A binder for this site had to recognize helix, strand and loop at once, on a surface where acids and lysines lay among nonpolar side chains and exposed backbone groups. The chemical problem was to cover the nonpolar parts without burying polar groups unpaired. The target was an HTH MarR-type domain-containing protein from Spartinivicinus, and the binder was an antibody Fv.

Target sequence: MSDLKTDSLTSALQVFRDIDPSLTIDQLIVLLTLGKEGPLRSADIKQKLNLSHHNFADVIEPLFNGHTIRKQSNASFIESGTYADDHRQRVVYVNDDGMKVLKTALSHLS

Starting Fv: VH: QVQLQQSGPELVRPGASVKMSCKASGYDFTYSHIHWVKQRPGQALEWIGMIQYHNSFWTLNQKFRGKATLNVDKSSNTAYMQLSSLTSEDSAVYYCARSESRRDYWGQGTTLTVSS VL: DIQMTQSPASLSASVGETVTITCRASENVNNRLTWYQQKQGKSPQLLVYNANNLHEGVPSRFSGSGSGTQFSLKINSLQPEDFGGYFCQHRRDASLTFGGGTKLEVK

Folding the sequences together gives this model.
């Protein structure tokens, strides 16, 4: 049905696939959550998405380091840092590459 | 075309503060980050910090904690850096830059001279 | 903190020669290494991103190589406009840590 907006969602998902075909659904959800609500502490991401320690590590690590198969040039999408006024508060945020991808993908959803 | 236009040269006395600007044009910079970089004459580039336009999150090189403060004005697409308690070691050219994986945009630089 | 060690600090060469500049990271930065050219009095210009990809408009006589902790920028058949400063930079994390630079001068 045209009311399902399947073409718009397909186009948005194709943006992610074109950039990194190895991205998982959990990784897309993390990117979208950080794009909307970031920066966030790792504990807050785990709690919000109900991820165990093992699942979180498997989800988050490829987002920091990019594609792990062969030495192809895939961008990392997230970075970590501290607040400038509190170096003990470590947070994760979407980097410039990740924000560009999110902006492009979301533009298809109008 | 993307441009980062920085404010003009500054001559200040030790102990003062200075605020310099970096105005972005040619793109919607809402979702971009601005980096600030210091270069003393004949020396290497030194990263100061980064600020995100959309949420004003900012992070600093620990060397510049207490020295530099970063801000943005989203309505004018302008990033600001304030340097405090100036000494002669702060005399340098300061660049703002937007760094993407495949593209960089750099401002022309702001020369700061701190004279005793 | 990841440190970048760039060598040589200065290099003299003639037009037409081939030169190589190296950069070593104190920790693995994967392929997240960038090369810049900086002319005197100018802001840095991007040459190579992700270790071995030429930025648009950069002549093919430039090439980058390496991964992990060891990286090289090679310039084949130097042209007069190639003399100036060269810097490496890692982009593994939020900080932009630069190498100490290489001054390439005409012999």
């Amino acid at each position: 049905m045209s009311d399902l907006k399947t073409d718009s969602l397909t186009s948005a998902l194709q943006v992610f696939r074109d950039i990194d075909p190895s991205l998982t659904i959990d990784q897309l959800i993390v990117l979208l959550t950080l794009g909307k609500e970031g920066p966030l502490r790792s504990a807050d991401i785990k709690q919000k998405l109900n991820l165990s320690h093992h699942n979180f590590a498997d989800v988050i690590e490829p987002l920091f380091n990019g594609h792990t198969i062969r030495k192809q040039s895939n961008a990392s999408f997230i970075e970590s840092g501290t607040y400038a006024d509190d170096h003990r508060q470590r947070v994760v945020y979407v980097n410039d590459d990740g924000m560009k991808v999110l902006k492009t993908a979301l533009s298809h959803l109008s | 075309q993307v441009q980062l236009q920085q404010s003009g040269p500054e001559l200040v006395r030790p102990g003062a503060s200075v605020k310099m600007s970096c105005k972005a044009s040619g793109y919607d910079f809402t979702y971009s980050h601005i980096h600030w970089v210091k270069q003393r004459p004949g020396q290497a580039l030194e990263w100061i910090g980064m600020i995100q336009y959309h949420n004003s999150f900012w992070t600093l090189n620990q060397k510049f904690r207490g020295k530099a403060t970063l801000n943005v004005d989203k309505s004018s697409n302008t990033a600001y850096m304030q340097l405090s308690s100036l000494t002669s070691e702060d005399s340098a050219v300061y660049y703002c830059a937007r760094s993407e994986s495949r593209r960089d945009y750099w401002g022309q630089g702001t020369t700061l001279t701190v004279s005793s | 903190d990841i440190q970048m060690t760039q060598s040589p600090a200065s290099l003299s060469a003639s037009v037409g020669e081939t030169v190589t500049i190296t950069c070593r990271a104190s920790e693995n930065v994967n392929n997240r290494l960038t090369w810049y050219q900086q002319k005197q009095g100018k802001s840095p210009q991007l040459l190579v991103y992700n270790a071995n990809n030429l930025h648009e408009g950069v002549p093919s006589r430039f090439s980058g190589s390496g991964s992990g902790t060891q990286f090289s920028l090679k310039i084949n058949s130097l042209q007069p406009e190639d003399f100036g400063g060269y810097f490496c930079q890692h982009r593994r994390d939020a900080s932009l840590t630069f190498g100490g630079g290489t001054k390439l001068e005409v012999k």

All structures and binding effects described here were computed, and none was measured. Antibody residues are marked HC (heavy chain) or LC (light chain) and numbered sequentially along each chain; unmarked residues belong to the target. Each variant was built on the reference, the best design up to that point, and compared with it.

## Variant 1: two light-chain loops

LC N31I+L96H replaced a CDR-L1 asparagine that grazed Ser73 and a CDR-L3 leucine with no steady contact. The pair was predicted to improve binding and became the reference. LC His96 hydrogen-bonded to Glu79, while LC Ile31 only brushed Asn65. The new polar bond was the likelier cause, though neither mutation was tested alone.

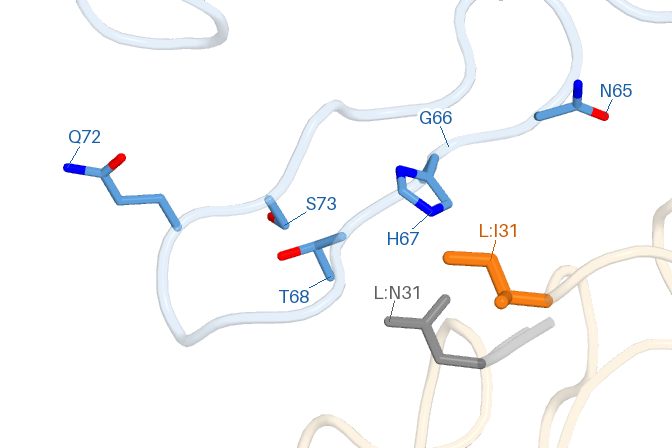
LC N31I near Asn65 and Ser73, with the old side chain gray, the new one orange and target residues blue. Here and below, any dashes link polar atoms that lie close in one sampled model; some don't hold up in repeat predictions, and the text doesn't count them.

## Variant 2: leucine in CDR-H2

HC F57L exchanged a ring that rested against Pro39, Tyr83, Val91 and Tyr93. Predicted affinity fell sharply. Leucine kept the first two contacts but lost Val91 and Tyr93, and hydrogen bonds elsewhere to Val94 and Asp96 disappeared. Nonpolar character alone was evidently insufficient; the patch seemed to need a broad, flat ring.

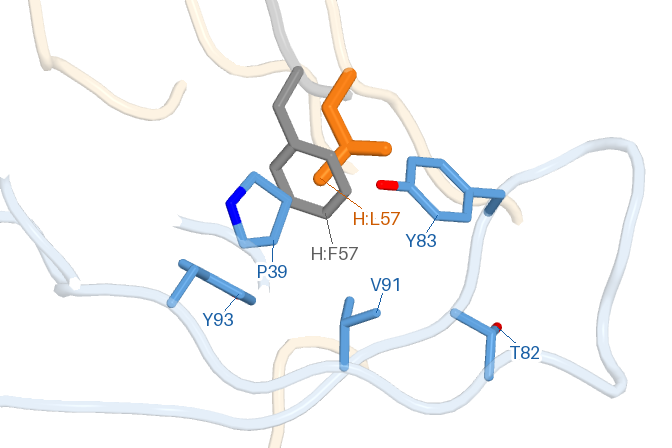
HC F57L beside Pro39, Tyr83, Val91 and Tyr93.

## Variant 3: a hydroxyl and CDR-L3

HC F57Y was combined with LC D93P+A94I. Besides the phenylalanine's packing, this involved LC Asp93, which lightly touched Glu79 and Ser80, and LC Ala94, whose backbone bonded to that of Ser80. The variant ranked far lower. No reliable pose emerged, so the added hydroxyl could not be judged apart from the altered CDR-L3.

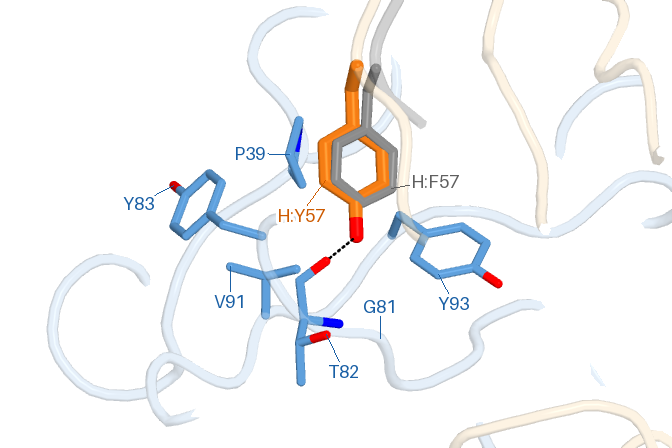
HC F57Y with Pro39, Tyr83, Val91 and Tyr93.

## Variant 4: changes in three loops

HC F57L returned with HC R102W and LC N30H. HC Arg102, in CDR-H3, had no stable partner, and LC Asn30 lay against Asn65. The modelled interaction became much weaker. HC Trp102 reached Lys100 and LC His30 hydrogen-bonded to Asn65, but these gains apparently could not offset the leucine, which again missed Val91 and Tyr93.

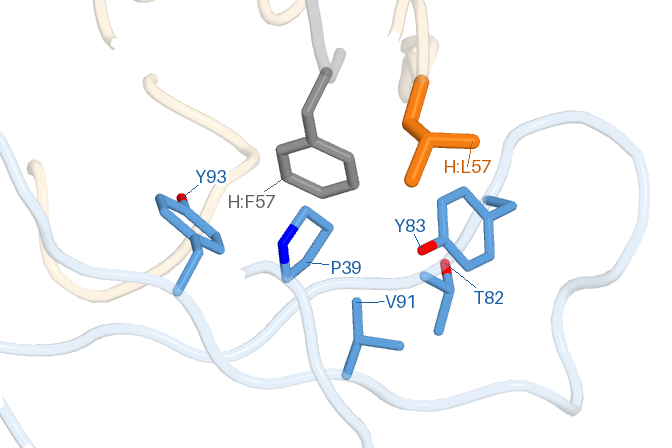
HC F57L amid Pro39, Thr82, Tyr83, Val91 and Tyr93.

## Variant 5: arginine to phenylalanine

LC R92F removed a CDR-L3 charge that only skimmed Glu61, Phe64 and Asn65. It was predicted to strengthen binding and was carried forward. The ring made just glancing contact with Asn65 and Glu79, while HC His54 gained a bond to the Gly35 backbone. The local contacts did not explain the gain.

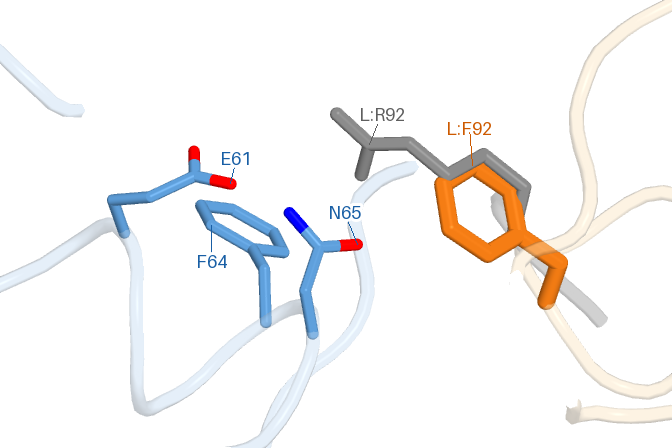
LC R92F near Glu61, Phe64 and Asn65.

## Variant 6: a helix contact and a strand contact

HC Y31K+T59Y altered a CDR-H1 tyrosine lying on Met99 and Lys103 and a CDR-H2 threonine bonded to the Thr82 backbone. This was predicted to impair binding severely, and the complex could not be modelled with confidence. Lysine might have been repelled by Lys103, or tyrosine might have been too bulky beside the strand.

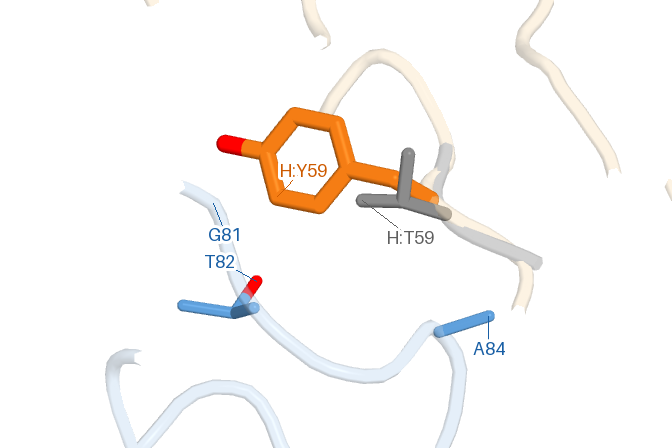
HC T59Y near Gly81, Thr82 and Ala84, with the variant laid onto the earlier design's pose.

## Variant 7: the CDR-H2 tip

In HC H54Y+N55H, the old histidine had bonded to the Gly35 backbone and touched Met99, and the asparagine had bonded to the Gly38 backbone. Predicted affinity hardly moved, and the reference stayed. HC His55 bonded to both glycines, but HC Tyr54 had no lasting contact, so the Gly35 bond had in effect changed hands.

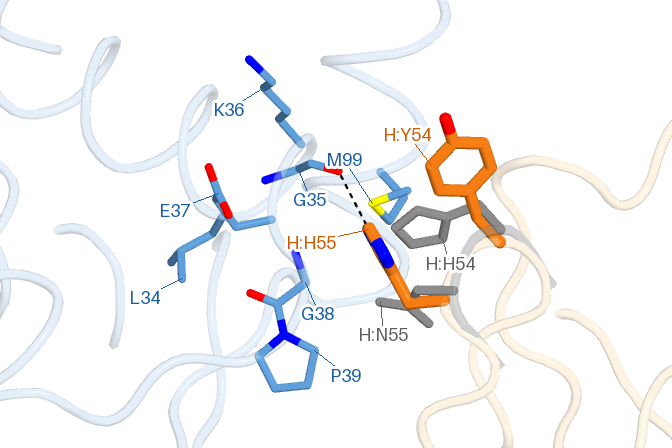
HC H54Y+N55H beside Gly35, Gly38 and Met99.

## Variant 8: histidine to tyrosine

HC H33Y replaced a CDR-H1 residue that contacted Asn95, Asp96 and Met99, with a hydrogen bond to Asp96. The variant ranked about level and was not kept. Tyrosine instead met Tyr93 and bonded to the Val94 backbone, a bond that HC Gln52 gave up. Gains and losses apparently cancelled.

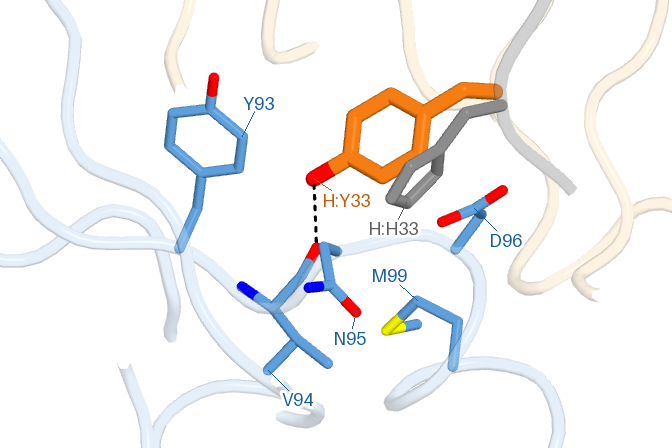
HC H33Y with Tyr93, Val94, Asp96 and Met99.

## Variant 9: an acid and two backbone partners

HC Y27E+Q52L+T59Q changed a CDR-H1 tyrosine that grazed Lys103 and the residues bonded to the backbones of Val94 and Thr82. The modelled interaction was essentially unchanged, so the reference stood. HC Glu27 formed a salt bridge with Lys103, HC Leu52 leaned on Tyr93, and HC Gln59 preserved the Thr82 bond while adding one to Tyr93. HC His33 lost its bond to Asp96, perhaps offsetting these additions.

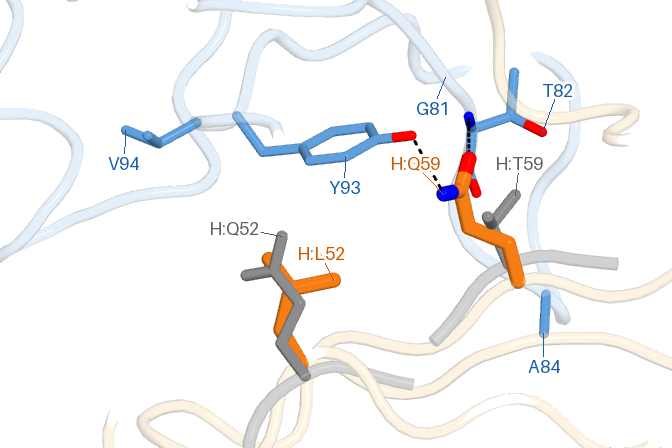
HC Q52L+T59Q near Thr82, Tyr93 and Val94.

## Variant 10: rearranged charges

HC S99R accompanied LC R32K+R91S. HC Ser99 and LC Arg91 had only fleeting contact with Asp96 and Glu79, respectively, whereas LC Arg32 touched Ser76 and formed a salt bridge with Asp97. Predicted binding held steady, and the mutations were dropped. Lysine reproduced both of the arginine's contacts and the other positions stayed marginal, which probably accounted for the tie.

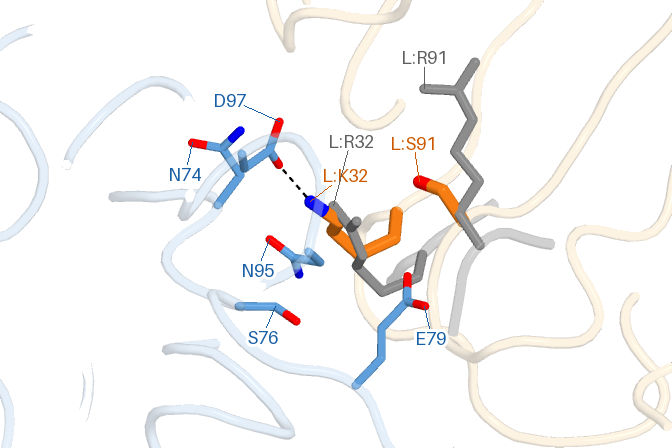
LC R32K+R91S near Ser76, Glu79 and Asp97.

## Variant 11: two rings and an amide

HC H33Y+N55H was joined by LC R32Q, affecting hydrogen bonds to Asp96 and Gly38 and the salt bridge to Asp97. Predicted affinity rose, making this the new reference. HC Tyr33 spanned Tyr93, Asn95 and Asp96 and bonded to Val94 and Asp96. HC His55 engaged both glycine backbones and reached Pro39 and Met99, while LC Gln32 gave up the salt bridge. Both heavy-chain mutations had appeared in neutral variants, so the benefit may have depended on the combination or on the glutamine.

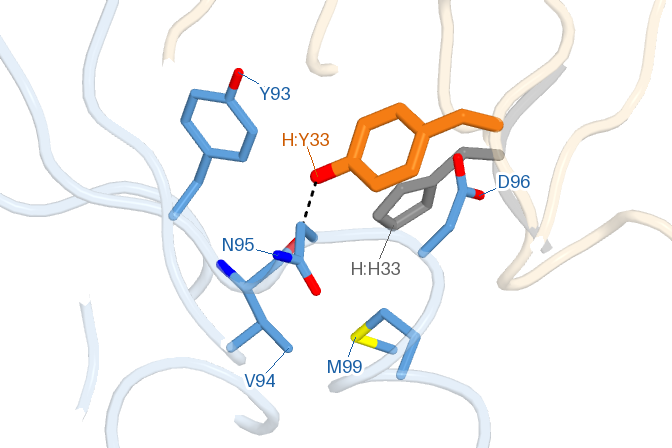
HC H33Y against Tyr93, Val94, Asn95 and Asp96.

## Variant 12: aspartate and isoleucine

HC F57D+T59I replaced the ring then covering Pro39, Tyr83 and Tyr93, along with the threonine bonded to Thr82. The pair was predicted to weaken binding greatly. Aspartate retained only Pro39; isoleucine touched Pro39 and Tyr93 but lost the hydrogen bond. A small charged group probably suited this patch poorly, though either mutation could have contributed.

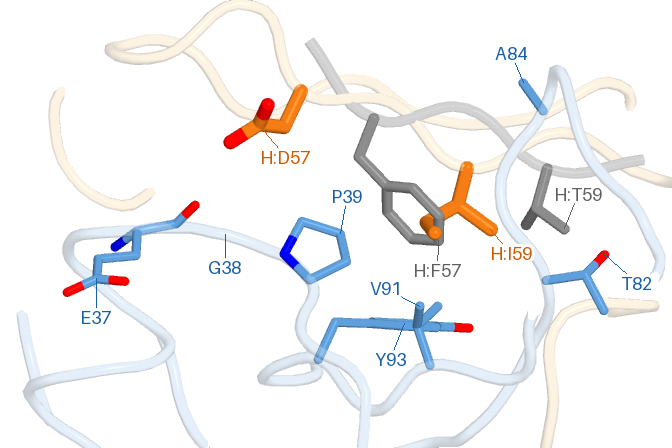
HC F57D+T59I near Pro39, Thr82 and Tyr93.

## Variant 13: CDR-H2 with CDR-H3

HC M50Y+T59I+S101N changed a methionine resting on Tyr93, the same threonine, and a serine bonded to Asp97 through both backbone and side chain. It ranked much lower. HC Tyr50 gained a bond to Glu79, but HC Ile59 again lacked the Thr82 bond and HC Asn101 lost the backbone bond to Asp97. Crowding around Tyr93, which HC Tyr33 no longer contacted, may have added to the cost.

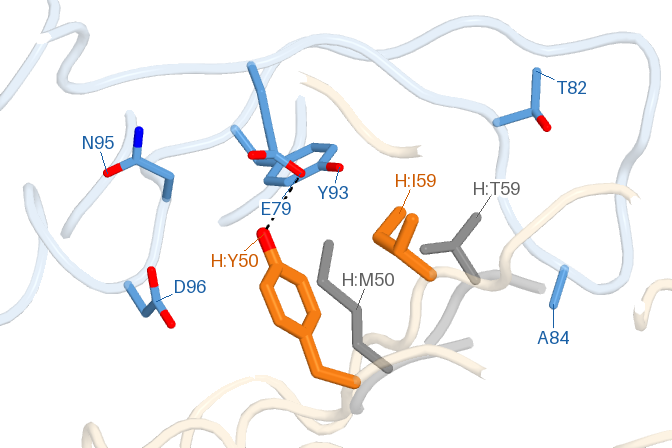
HC M50Y+T59I around Glu79, Thr82 and Tyr93.

## Variant 14: two tyrosines and an asparagine

HC S32Y+H54Y came with LC D93N. The serine and histidine had merely brushed Asp96 and Gly35, respectively, and the aspartate formed a salt bridge with Arg90. The modelled interaction grew stronger, and all three were retained. HC Tyr32 lay across Asp96, Met99 and Lys100, and LC Asn93 bonded to both the backbone and side chain of Ser80. These were likelier sources of the gain than HC Tyr54, which remained peripheral.

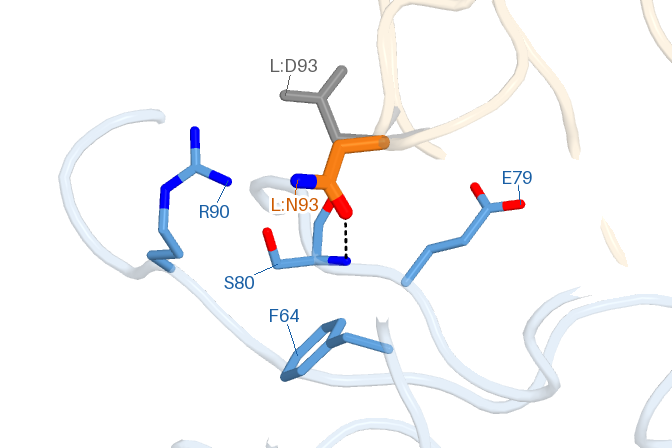
LC D93N near Glu79, Ser80 and Arg90.

## Variant 15: valine and asparagine

HC H55V+F57N replaced the histidine bonded to Gly35 and Gly38 and the ring on Pro39, Tyr83, Val91 and Tyr93. Predicted affinity dropped steeply, and no dependable pose was found. Valine's side chain could offer no hydrogen bonds and asparagine little nonpolar surface, so two neighboring anchors were plausibly lost together.

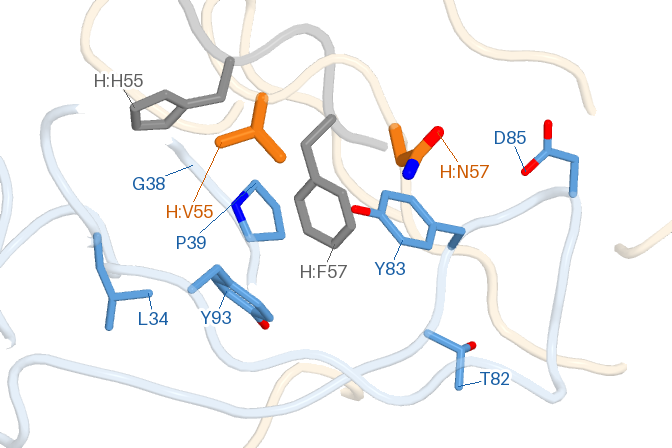
HC H55V+F57N near Gly38, Pro39, Tyr83 and Tyr93, with the variant laid onto the earlier design's pose.

## What the site favored

Variant 14 was the best design overall, with a confidently modelled interface and predicted binding far stronger than at the start. It carried HC S32Y+H33Y+H54Y+N55H and LC N31I+R32Q+R92F+D93N+L96H.

Final Fv: VH: QVQLQQSGPELVRPGASVKMSCKASGYDFTYYYIHWVKQRPGQALEWIGMIQYYHSFWTLNQKFRGKATLNVDKSSNTAYMQLSSLTSEDSAVYYCARSESRRDYWGQGTTLTVSS VL: DIQMTQSPASLSASVGETVTITCRASENVNIQLTWYQQKQGKSPQLLVYNANNLHEGVPSRFSGSGSGTQFSLKINSLQPEDFGGYFCQHRFNASHTFGGGTKLEVK

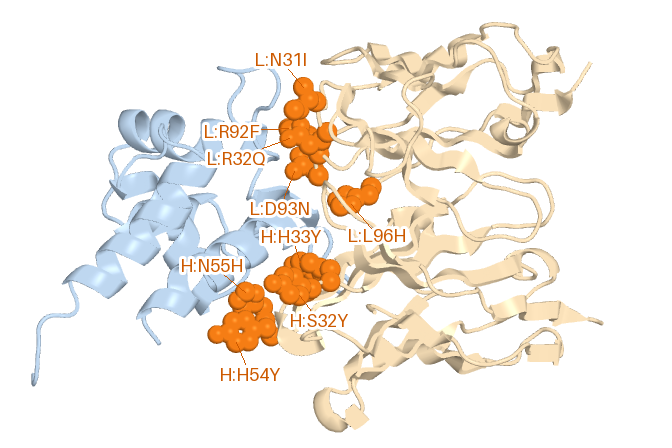
The final complex, with the target pale blue, the binder pale orange and side chains that differ from the start as orange spheres.

The predictions favored aromatic cover: HC Phe57 on Pro39, Tyr83, Val91 and Tyr93, and tyrosines at HC 31, 32 and 33 along the surface from Tyr93 to Lys103. Around these they favored hydrogen-bonding side chains, with HC His55 at Gly35 and Gly38, threonine or glutamine at HC 59 for Thr82, HC Ser101 at Asp97, LC Asn93 at Ser80 and LC His96 at Glu79. HC Glu100 paired with Lys100, and HC Trp58 with the Ala84 backbone, although neither position was varied.

The clearest thing to avoid was replacing HC Phe57, since every variant that did so ranked far lower. Isoleucine or tyrosine at HC 59 was also suspect, though tested only in combinations. Salt bridges were a poor guide, as two variants with higher predicted affinity each gave one up.